# An antibody Fv on the helical face of a NusB protein

The surface in question belongs to the transcription antitermination protein NusB from Candidatus Hepatoplasma crinochetorum, possibly one domain of it. It is mostly helical. Acidic side chains dominate it, with a few greasy ones and some polar groups set between them. The binder is an antibody Fv, whose heavy and light chains both reach this face.

Target sequence: MNAKFDYSDRKKMIYFFYKQFLLEQIEEKMIEDLHQNFSEYHFSEQEEKEVLKIINNFSELKLKIKKVLPSDWKWERINNLEKSILIYTAAEMIIFKQKKAIAIDNAIKYAKKYCDLKTYRLLNLILDKIEI

Starting binder, heavy and light chains: VH: QVQLQQSDAELVKPGASVKISCKASGYTFTGRDLHWVKQKPEQGLEWIGYIVLKNGYTKYNEKFKGKATLTADKSSSTAYMQLNSLTSEDSAVYFCKMFVKSYWGQGTTLTVSS VL: DIVMTQSQKFMSTSLGNRVSVTCKASQNIIKAVAWFQQKPGQSPKTLIYSASKRQSGVPDRFTGSGSGTDFTLTINNVQSEDLAEYFCQQYYLSRETFGGGTKLEIK

Computed backbone of the complex, before any changes:
Amino acid sequence: MNAKFDYSDRKKMIYFFYKQFLLEQIEEKMIEDLHQNFSEYHFSEQEEKEVLKIINNFSELKLKIKKVLPSDWKWERINNLEKSILIYTAAEMIIFKQKKAIAIDNAIKYAKKYCDLKTYRLLNLILDKIEI
Amino acid sequence: QVQLQQSDAELVKPGASVKISCKASGYTFTGRDLHWVKQKPEQGLEWIGYIVLKNGYTKYNEKFKGKATLTADKSSSTAYMQLNSLTSEDSAVYFCKMFVKSYWGQGTTLTVSS
Amino acid sequence: DIVMTQSQKFMSTSLGNRVSVTCKASQNIIKAVAWFQQKPGQSPKTLIYSASKRQSGVPDRFTGSGSGTDFTLTINNVQSEDLAEYFCQQYYLSRETFGGGTKLEIK
């Protein structure tokens, strides 16, 4: 594992990807935004490297999440904050090799603090099924 | 339209310091706004560093730490680069440039001559 | 640091020809590359960003392509005013780095 994750780092990462989903940005636009709007994110050098790794693998992460969505859930209907939590948590498991149970627990803690009551149930259902 | 206007050419003696300015107009600064680049005659481009105009945060190429100091005046949208302890190796054209869409200043020629 | 390599330092061509300038990045940078033109005695001018997007005012005979590590600037129907040096640059990292340049000579 190349990085130690804590709650404050997760908040910045989730915000960054939330914005990318909100603006419907493709990967090269995410890189432009990361640098062009740096004062909005205040990433450390290590955090920036991690963001770039997620961007490099964005399509793969998205595909892995889409494969395990419940039949009554379409990717396009998942809200942008939920998408961001899913992408970042998938990156924790797949790219940064965090133990699945720990990554899910961190996502649930975030969702309970910042999201609607039903969000953590959705996250748990989807994230538990992701193949590493 | 974004424009970057740099200060005039400088002729200075070894050991002196110089401060080059870059005034930006037509842009709202929210990121890693201005980069400084060195070009010696018949040579490539060397990145010196950047400055975030909003809060003055800087990052330097290690090669230029101690040589260059980047500052800014947010109210005038002007960035400055001070070069210290000048030697003949500092003789070059220095550019400021914007990140993405890459507007370049006209360059400031620095000649260090004894 | 990400090393940007332009393997050809000099290229020679004739008016109306097609020429391709190449650039290799030392790691995957997706499409975070720009191309500059620098005519003798002038400051650099941006031609291409995001690997393939032309800057405003750049003639459409200039095209960019590539993704990942291999990038190409193509100049179609070369004109006399294209006498210049061409540089690639990565902006994938906040620490920008430049290729060594390719000087285009027109016979």

Residues are numbered sequentially along each chain. The structures came from a prediction model, and each verdict reflects that model's own score for the interface; nothing here was measured.

In the starting model, the heavy chain covered target His35, Gln36, Phe38 and Ser39, and reached toward target Glu45 and Glu48. The light chain lay over target Ile31, Leu52, Ile55 and Asn56, with target Glu27, Glu28 and Glu32 close by.

## The first loops of both chains

One mutant combined heavy-chain Tyr27 to Trp in CDR-H1 with light-chain Ile29 to Pro in CDR-L1. It was strongly disfavored by the calculation, and the parent sequence stayed unchanged. Neither original residue did much at the interface: heavy-chain Tyr27 made slight contact with target Gln36, and light-chain Ile29 with target Ile31. The mutant's placement was too uncertain for its new contacts to be read. Proline is rigid and may have disturbed its loop, but the pair does not show which mutation did the harm.

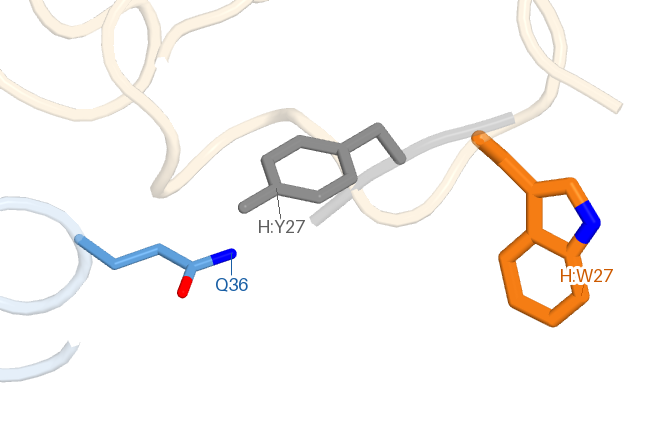
Heavy-chain Tyr27 to Trp near target Gln36, with the old side chain in gray, the new one in orange and the target residue in blue. These views use one predicted model apiece and draw its polar contacts as dashes; only those that persist from model to model count as bonds in the text.

## The heavy-chain CDR-H3

Heavy-chain Phe99 to Tyr, in CDR-H3, was disfavored by the calculation, so phenylalanine was kept. Phe99 had packed against target His35 and Gln36. Tyr99 still did so, and also met target Glu32. Elsewhere, heavy-chain Val52 lost its packing on target Phe38, heavy-chain Lys59 its salt bridge with target Glu45, and light-chain Tyr92 its hydrogen bond to target Asn56, while light-chain Asn28 gained one to that same asparagine. A likely reason is that tyrosine's hydroxyl added polarity at a packing position without a hydrogen bond in the model to repay it.

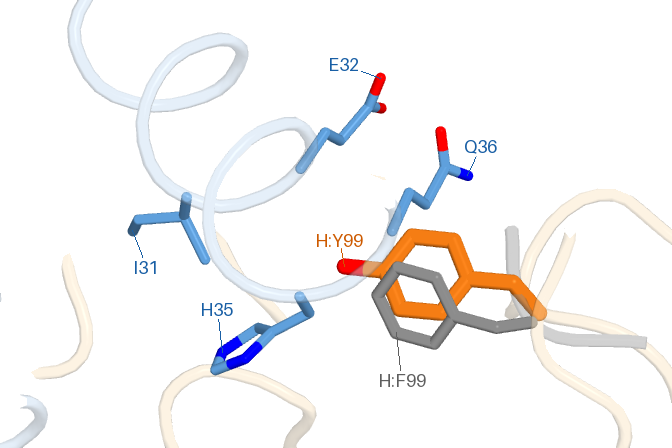
Heavy-chain Phe99 to Tyr, with target Ile31, Glu32, His35 and Gln36.

## The heavy-chain CDR-H1

Heavy-chain Arg32 to Asp was disfavored by the calculation, and arginine stayed. In the parent sequence, Arg32 hydrogen-bonded to target His35, through its backbone among other contacts, packed on target Phe38 and formed a salt bridge with target Glu48. Asp32 held no steady contact, and the whole binder settled in a different pose. Losing the positive charge that had paired with Glu48 probably contributed.

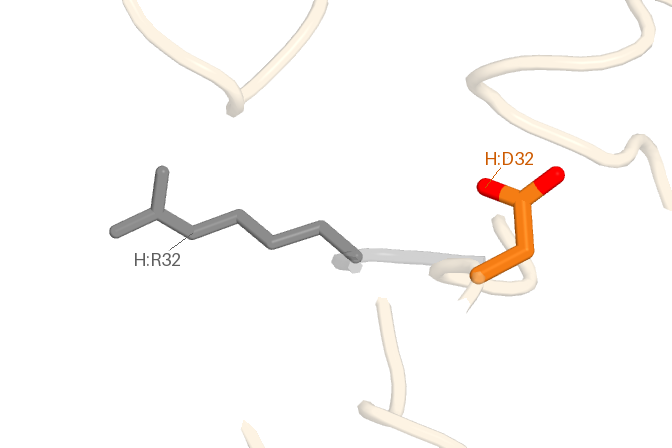
Heavy-chain Arg32 to Asp, with the old binder laid onto the new pose and no target residue close enough to be drawn.

The next mutant joined heavy-chain Gly31 to Lys with heavy-chain Arg32 to Thr. It too was disfavored by the calculation, and neither mutation was carried forward. Gly31 had made a backbone-to-backbone hydrogen bond with target Gln36; Lys31 and Thr32 both lacked steady contacts. Heavy-chain Thr30 also lost its hydrogen bonds to target Gln36, Asn37 and Ser39. Some contacts appeared in exchange, including a salt bridge from heavy-chain Lys59 to target Glu48. Threonine, being uncharged, could not replace arginine's salt bridge, though the share owed to Lys31 remains unknown.

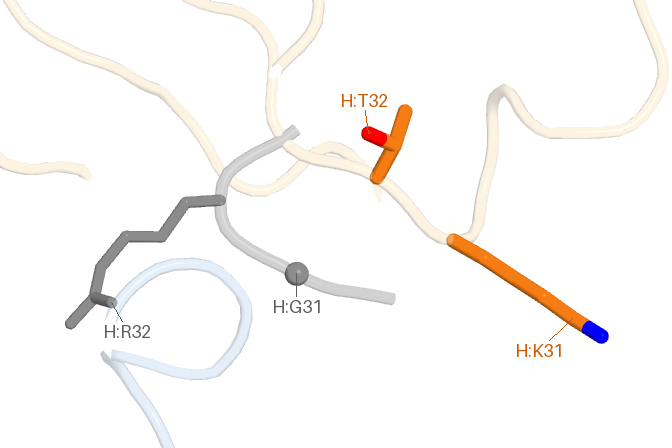
Heavy-chain Arg32 to Thr and Gly31 to Lys, with the old binder laid onto the new pose and no target residue close enough to be drawn.

Heavy-chain Asp33 to Asn was favored by the calculation and joined the parent sequence. Asp33 had made no steady contact, whereas the side chain of Asn33 hydrogen-bonded to the backbone of target His35. Heavy-chain Tyr57 now packed on target His42, and light-chain Ser94 on target His35. There were costs: the Thr30 hydrogen bonds disappeared, and heavy-chain Lys101 came close to the like charge of target Lys29. The gain plausibly came from removing a negative charge that faced an acidic surface while keeping a polar side chain.

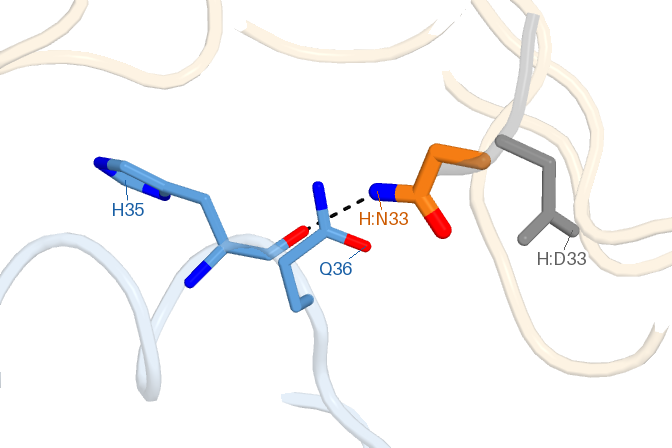
Heavy-chain Asp33 to Asn, with target His35 and Gln36.

## The light-chain CDR-L3

Light-chain Tyr92 to Gln and light-chain Ser94 to Asn were made together. The mutant was strongly disfavored by the calculation, and both original residues remained. Tyr92 had packed on target Ile31 and Leu52 while its backbone hydrogen-bonded to target His35. Ser94 had packed on target His35 and hydrogen-bonded to target Glu48. No reliable placement emerged for the mutant, so its contacts cannot be compared. Glutamine has no aromatic ring to cover the two greasy target residues, which may be part of the answer, but the effect of Asn94 was not separated.

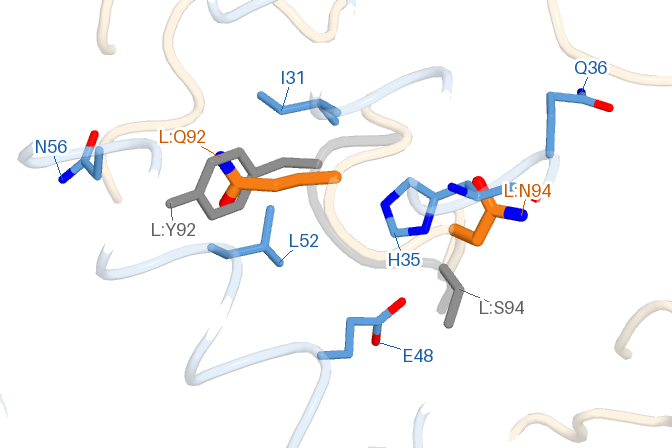
Light-chain Tyr92 to Gln and Ser94 to Asn, with target Ile31, His35, Gln36, Glu48, Leu52 and Asn56.

Another pair placed light-chain Leu93 to Tyr alongside heavy-chain Val52 to Asn in CDR-H2. This mutant was favored by the calculation, and both mutations entered the parent sequence. Leu93 had only grazed target His35, Glu48, Lys49 and Leu52; Tyr93 packed firmly on Lys49 and Leu52. Val52 had lacked a steady contact, while Asn52 packed on target Phe38. Heavy-chain Arg32 now reached target Gln36, although Asn33 lost its hydrogen bond to His35 and Ser94 its packing there. Tyrosine's larger, aromatic side chain may explain the fuller contact at position 93, but the credit cannot be divided between the two mutations.

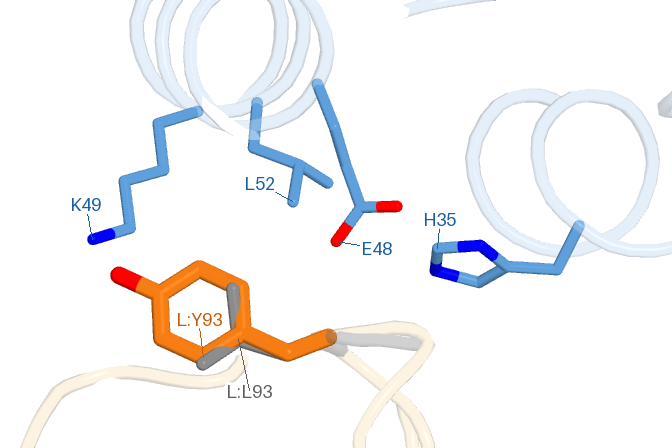
Light-chain Leu93 to Tyr, with target His35, Glu48, Lys49 and Leu52.

## Where the two chains meet on the target

Heavy-chain Phe99 to Tyr was then modelled again, in the altered parent sequence. It was again disfavored by the calculation, and Phe99 stayed. Here phenylalanine packed on target Glu32, His35 and Gln36, whereas tyrosine kept only Gln36. Heavy-chain Arg32 also lost its contacts with Gln36. The result agrees with the earlier inference that an added hydroxyl suits this packing position poorly.

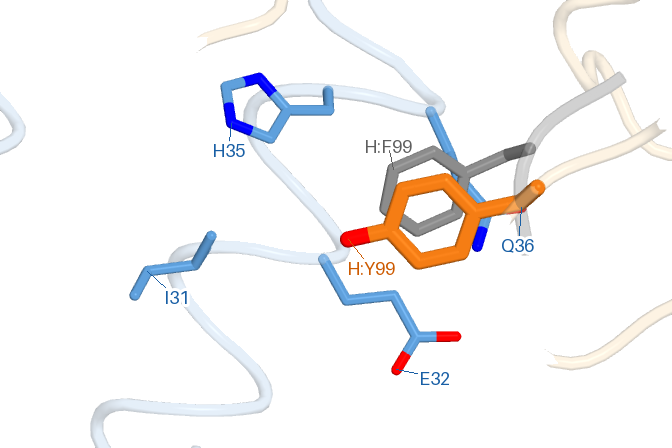
Heavy-chain Phe99 to Tyr in the updated parent sequence, with target Ile31, Glu32, His35 and Gln36.

The same heavy-chain Phe99 to Tyr was next paired with light-chain Ile30 to Leu in CDR-L1. The mutant was disfavored by the calculation, and neither mutation was kept. Tyr99 packed on target Glu32 and Gln36 but not His35. Ile30 had packed on target Ile31 and Asn56; Leu30 kept only Asn56, and light-chain Ala32 let go of Ile31 as well. Asn33 regained its hydrogen bond to the His35 backbone. Since Tyr99 was already disfavored alone, the effect of Leu30 cannot be read from this pair.

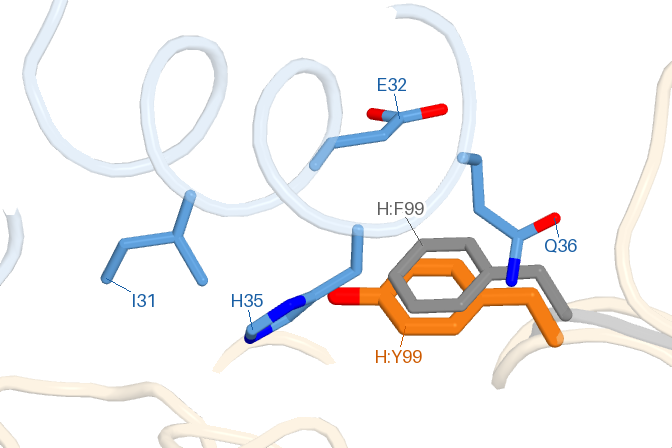
Heavy-chain Phe99 to Tyr from the paired mutant, with target Ile31, Glu32, His35 and Gln36.

Heavy-chain Lys59 to Leu, in CDR-H2, came with light-chain Tyr93 to Val. Together they were strongly disfavored by the calculation, and the parent sequence stood. Lys59 had lightly touched target Glu45 and Glu48, but Leu59 held nothing steadily. Tyr93 had packed on target Lys49 and Leu52, and Val93 managed only slight contact. New hydrogen bonds from Asn33 to His35 and from heavy-chain Asn55 to target Ser39 did not rescue the score. The mutant gave up both a positive charge near two glutamates and an aromatic side chain, and the calculation does not say which loss mattered more.

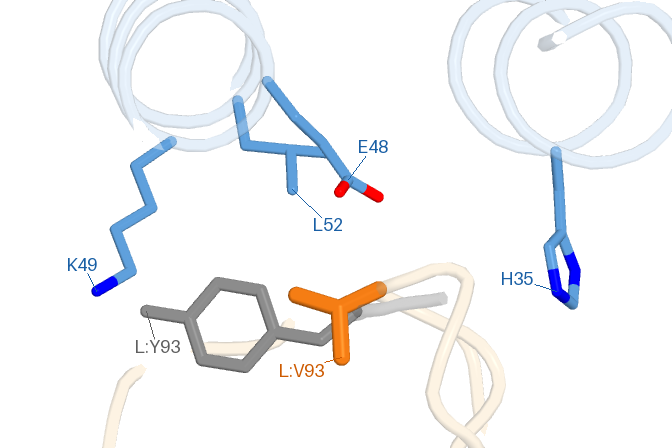
Light-chain Tyr93 to Val, with target His35, Glu48, Lys49 and Leu52.

Heavy-chain Lys101 to Tyr, in CDR-H3, was combined with light-chain Tyr92 to Lys. The mutant was disfavored by the calculation, so both parent residues remained. Lys101 had paired with target Glu32 despite lying near target Lys29; Tyr101 instead hydrogen-bonded to target Gln36. Lys92 retained the backbone hydrogen bond to target His35 and the packing on Leu52, and gained a hydrogen bond to Asn56, but lost contact with Ile31. As with glutamine earlier, the missing aromatic ring is a plausible cost, though Tyr101 may share the blame.

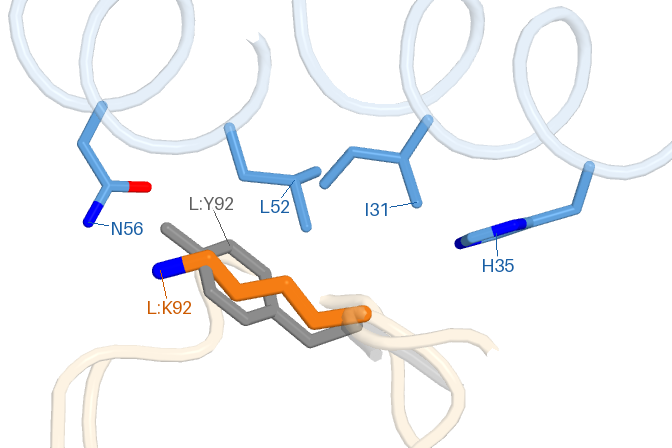
Light-chain Tyr92 to Lys, with target Ile31, His35, Leu52 and Asn56.

Heavy-chain Val100 to Ile, a lone mutation in CDR-H3, was favored by the calculation and was carried forward. Val100 had no steady contact in this parent sequence, while Ile100 packed on target Glu32. Asn33 again hydrogen-bonded to the His35 backbone, and heavy-chain Asn55 and Tyr57 both engaged target Ser39; Arg32 lost its hydrogen bond to Gln36. Isoleucine's slightly greater size probably let it reach what valine missed.

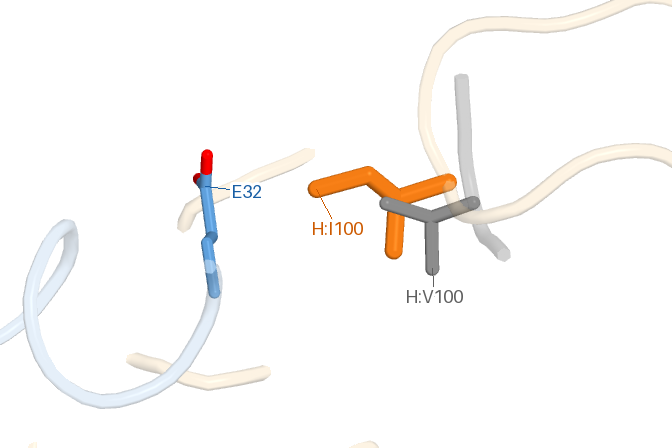
Heavy-chain Val100 to Ile, with target Glu32.

## The second loops of both chains

Light-chain Ser50 to Asn, in CDR-L2, was disfavored by the calculation, and serine stayed. Both residues hydrogen-bonded to target Glu32, and Asn50 even added packing on target Glu28. Meanwhile, Asn55 and Tyr57 of the heavy chain lost target Ser39, and light-chain Asn28 lost a backbone hydrogen bond to target Asn56. These distant losses fit the verdict, but nothing at position 50 itself explains it.

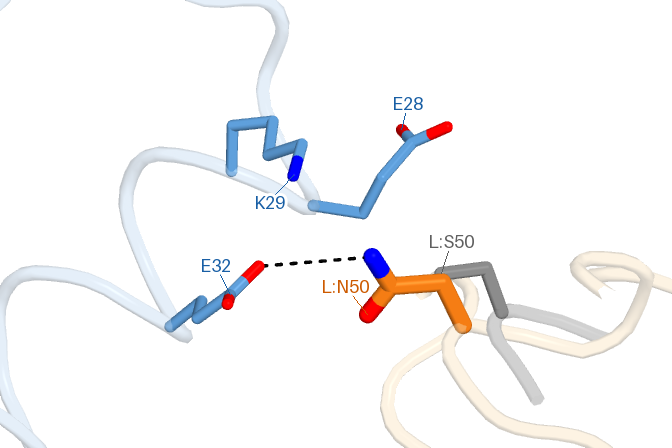
Light-chain Ser50 to Asn, with target Glu28, Lys29 and Glu32.

Heavy-chain Tyr50 to Thr and heavy-chain Leu53 to Pro, both in CDR-H2, were made together. The mutant was favored by the calculation, and both mutations were kept. Tyr50 had slight contact with target His35 and Phe38; Thr50 only grazed Phe38. Neither Leu53 nor Pro53 made a steady contact. The visible gains lay nearby, where Asn33 added hydrogen bonds to target Gln36 and Asn52 packed on Phe38. The smaller threonine may have given its neighbors room, but the contacts do not settle this or separate the two mutations.

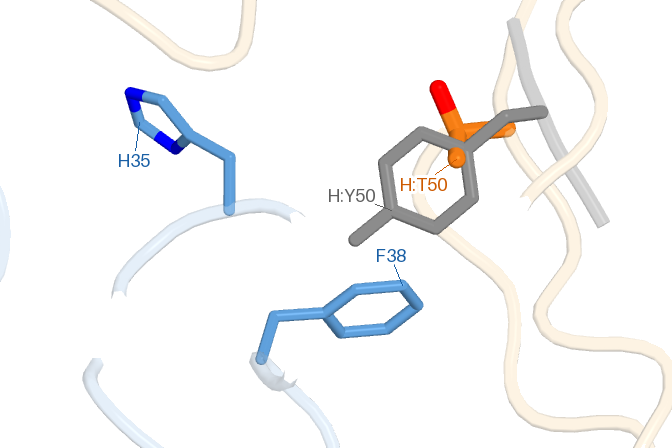
Heavy-chain Tyr50 to Thr, with target His35 and Phe38.

That last mutant was the overall best, strongly favored by the calculation over the starting binder. It carried heavy-chain Asn33, Thr50, Asn52, Pro53 and Ile100, and light-chain Tyr93.

Final binder, heavy and light chains: VH: QVQLQQSDAELVKPGASVKISCKASGYTFTGRNLHWVKQKPEQGLEWIGTINPKNGYTKYNEKFKGKATLTADKSSSTAYMQLNSLTSEDSAVYFCKMFIKSYWGQGTTLTVSS VL: DIVMTQSQKFMSTSLGNRVSVTCKASQNIIKAVAWFQQKPGQSPKTLIYSASKRQSGVPDRFTGSGSGTDFTLTINNVQSEDLAEYFCQQYYYSRETFGGGTKLEIK

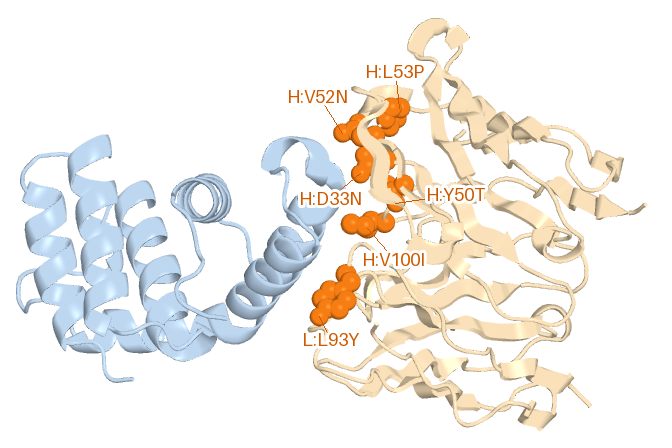
The whole final complex, with the target in pale blue, the binder in pale orange and the side chains that differ from the start as orange spheres.

## What this surface wants from a binder

The predictions favored aromatic side chains where the binder met the target's greasy patches. Heavy-chain position 99 called for phenylalanine, since tyrosine was disfavored each time it was modelled. Light-chain position 92 appeared to want tyrosine over Ile31 and Leu52, and position 93 tyrosine over Lys49 and Leu52, although every test of those two positions involved a second mutation. At heavy-chain position 100, isoleucine was favored over valine.

Around the acidic residues, the predictions favored avoiding needless negative charge: asparagine surpassed aspartate at heavy-chain position 33. Lysine at heavy-chain position 59, which ended in a salt bridge with Glu48, looked worth keeping, but its removal was never tested alone. Arginine at heavy-chain position 32 mattered in the starting binder, yet it had no listed role in the final interface, so its later value is uncertain. Small serine was preferred to asparagine at light-chain position 50, where it hydrogen-bonded to Glu32.

In CDR-H2, asparagine at position 52, threonine at 50 and proline at 53 came with favored mutants, but their separate worth is unknown. The broader caution is that a new contact was no guarantee of a better score: several disfavored mutants gained contacts while losing others.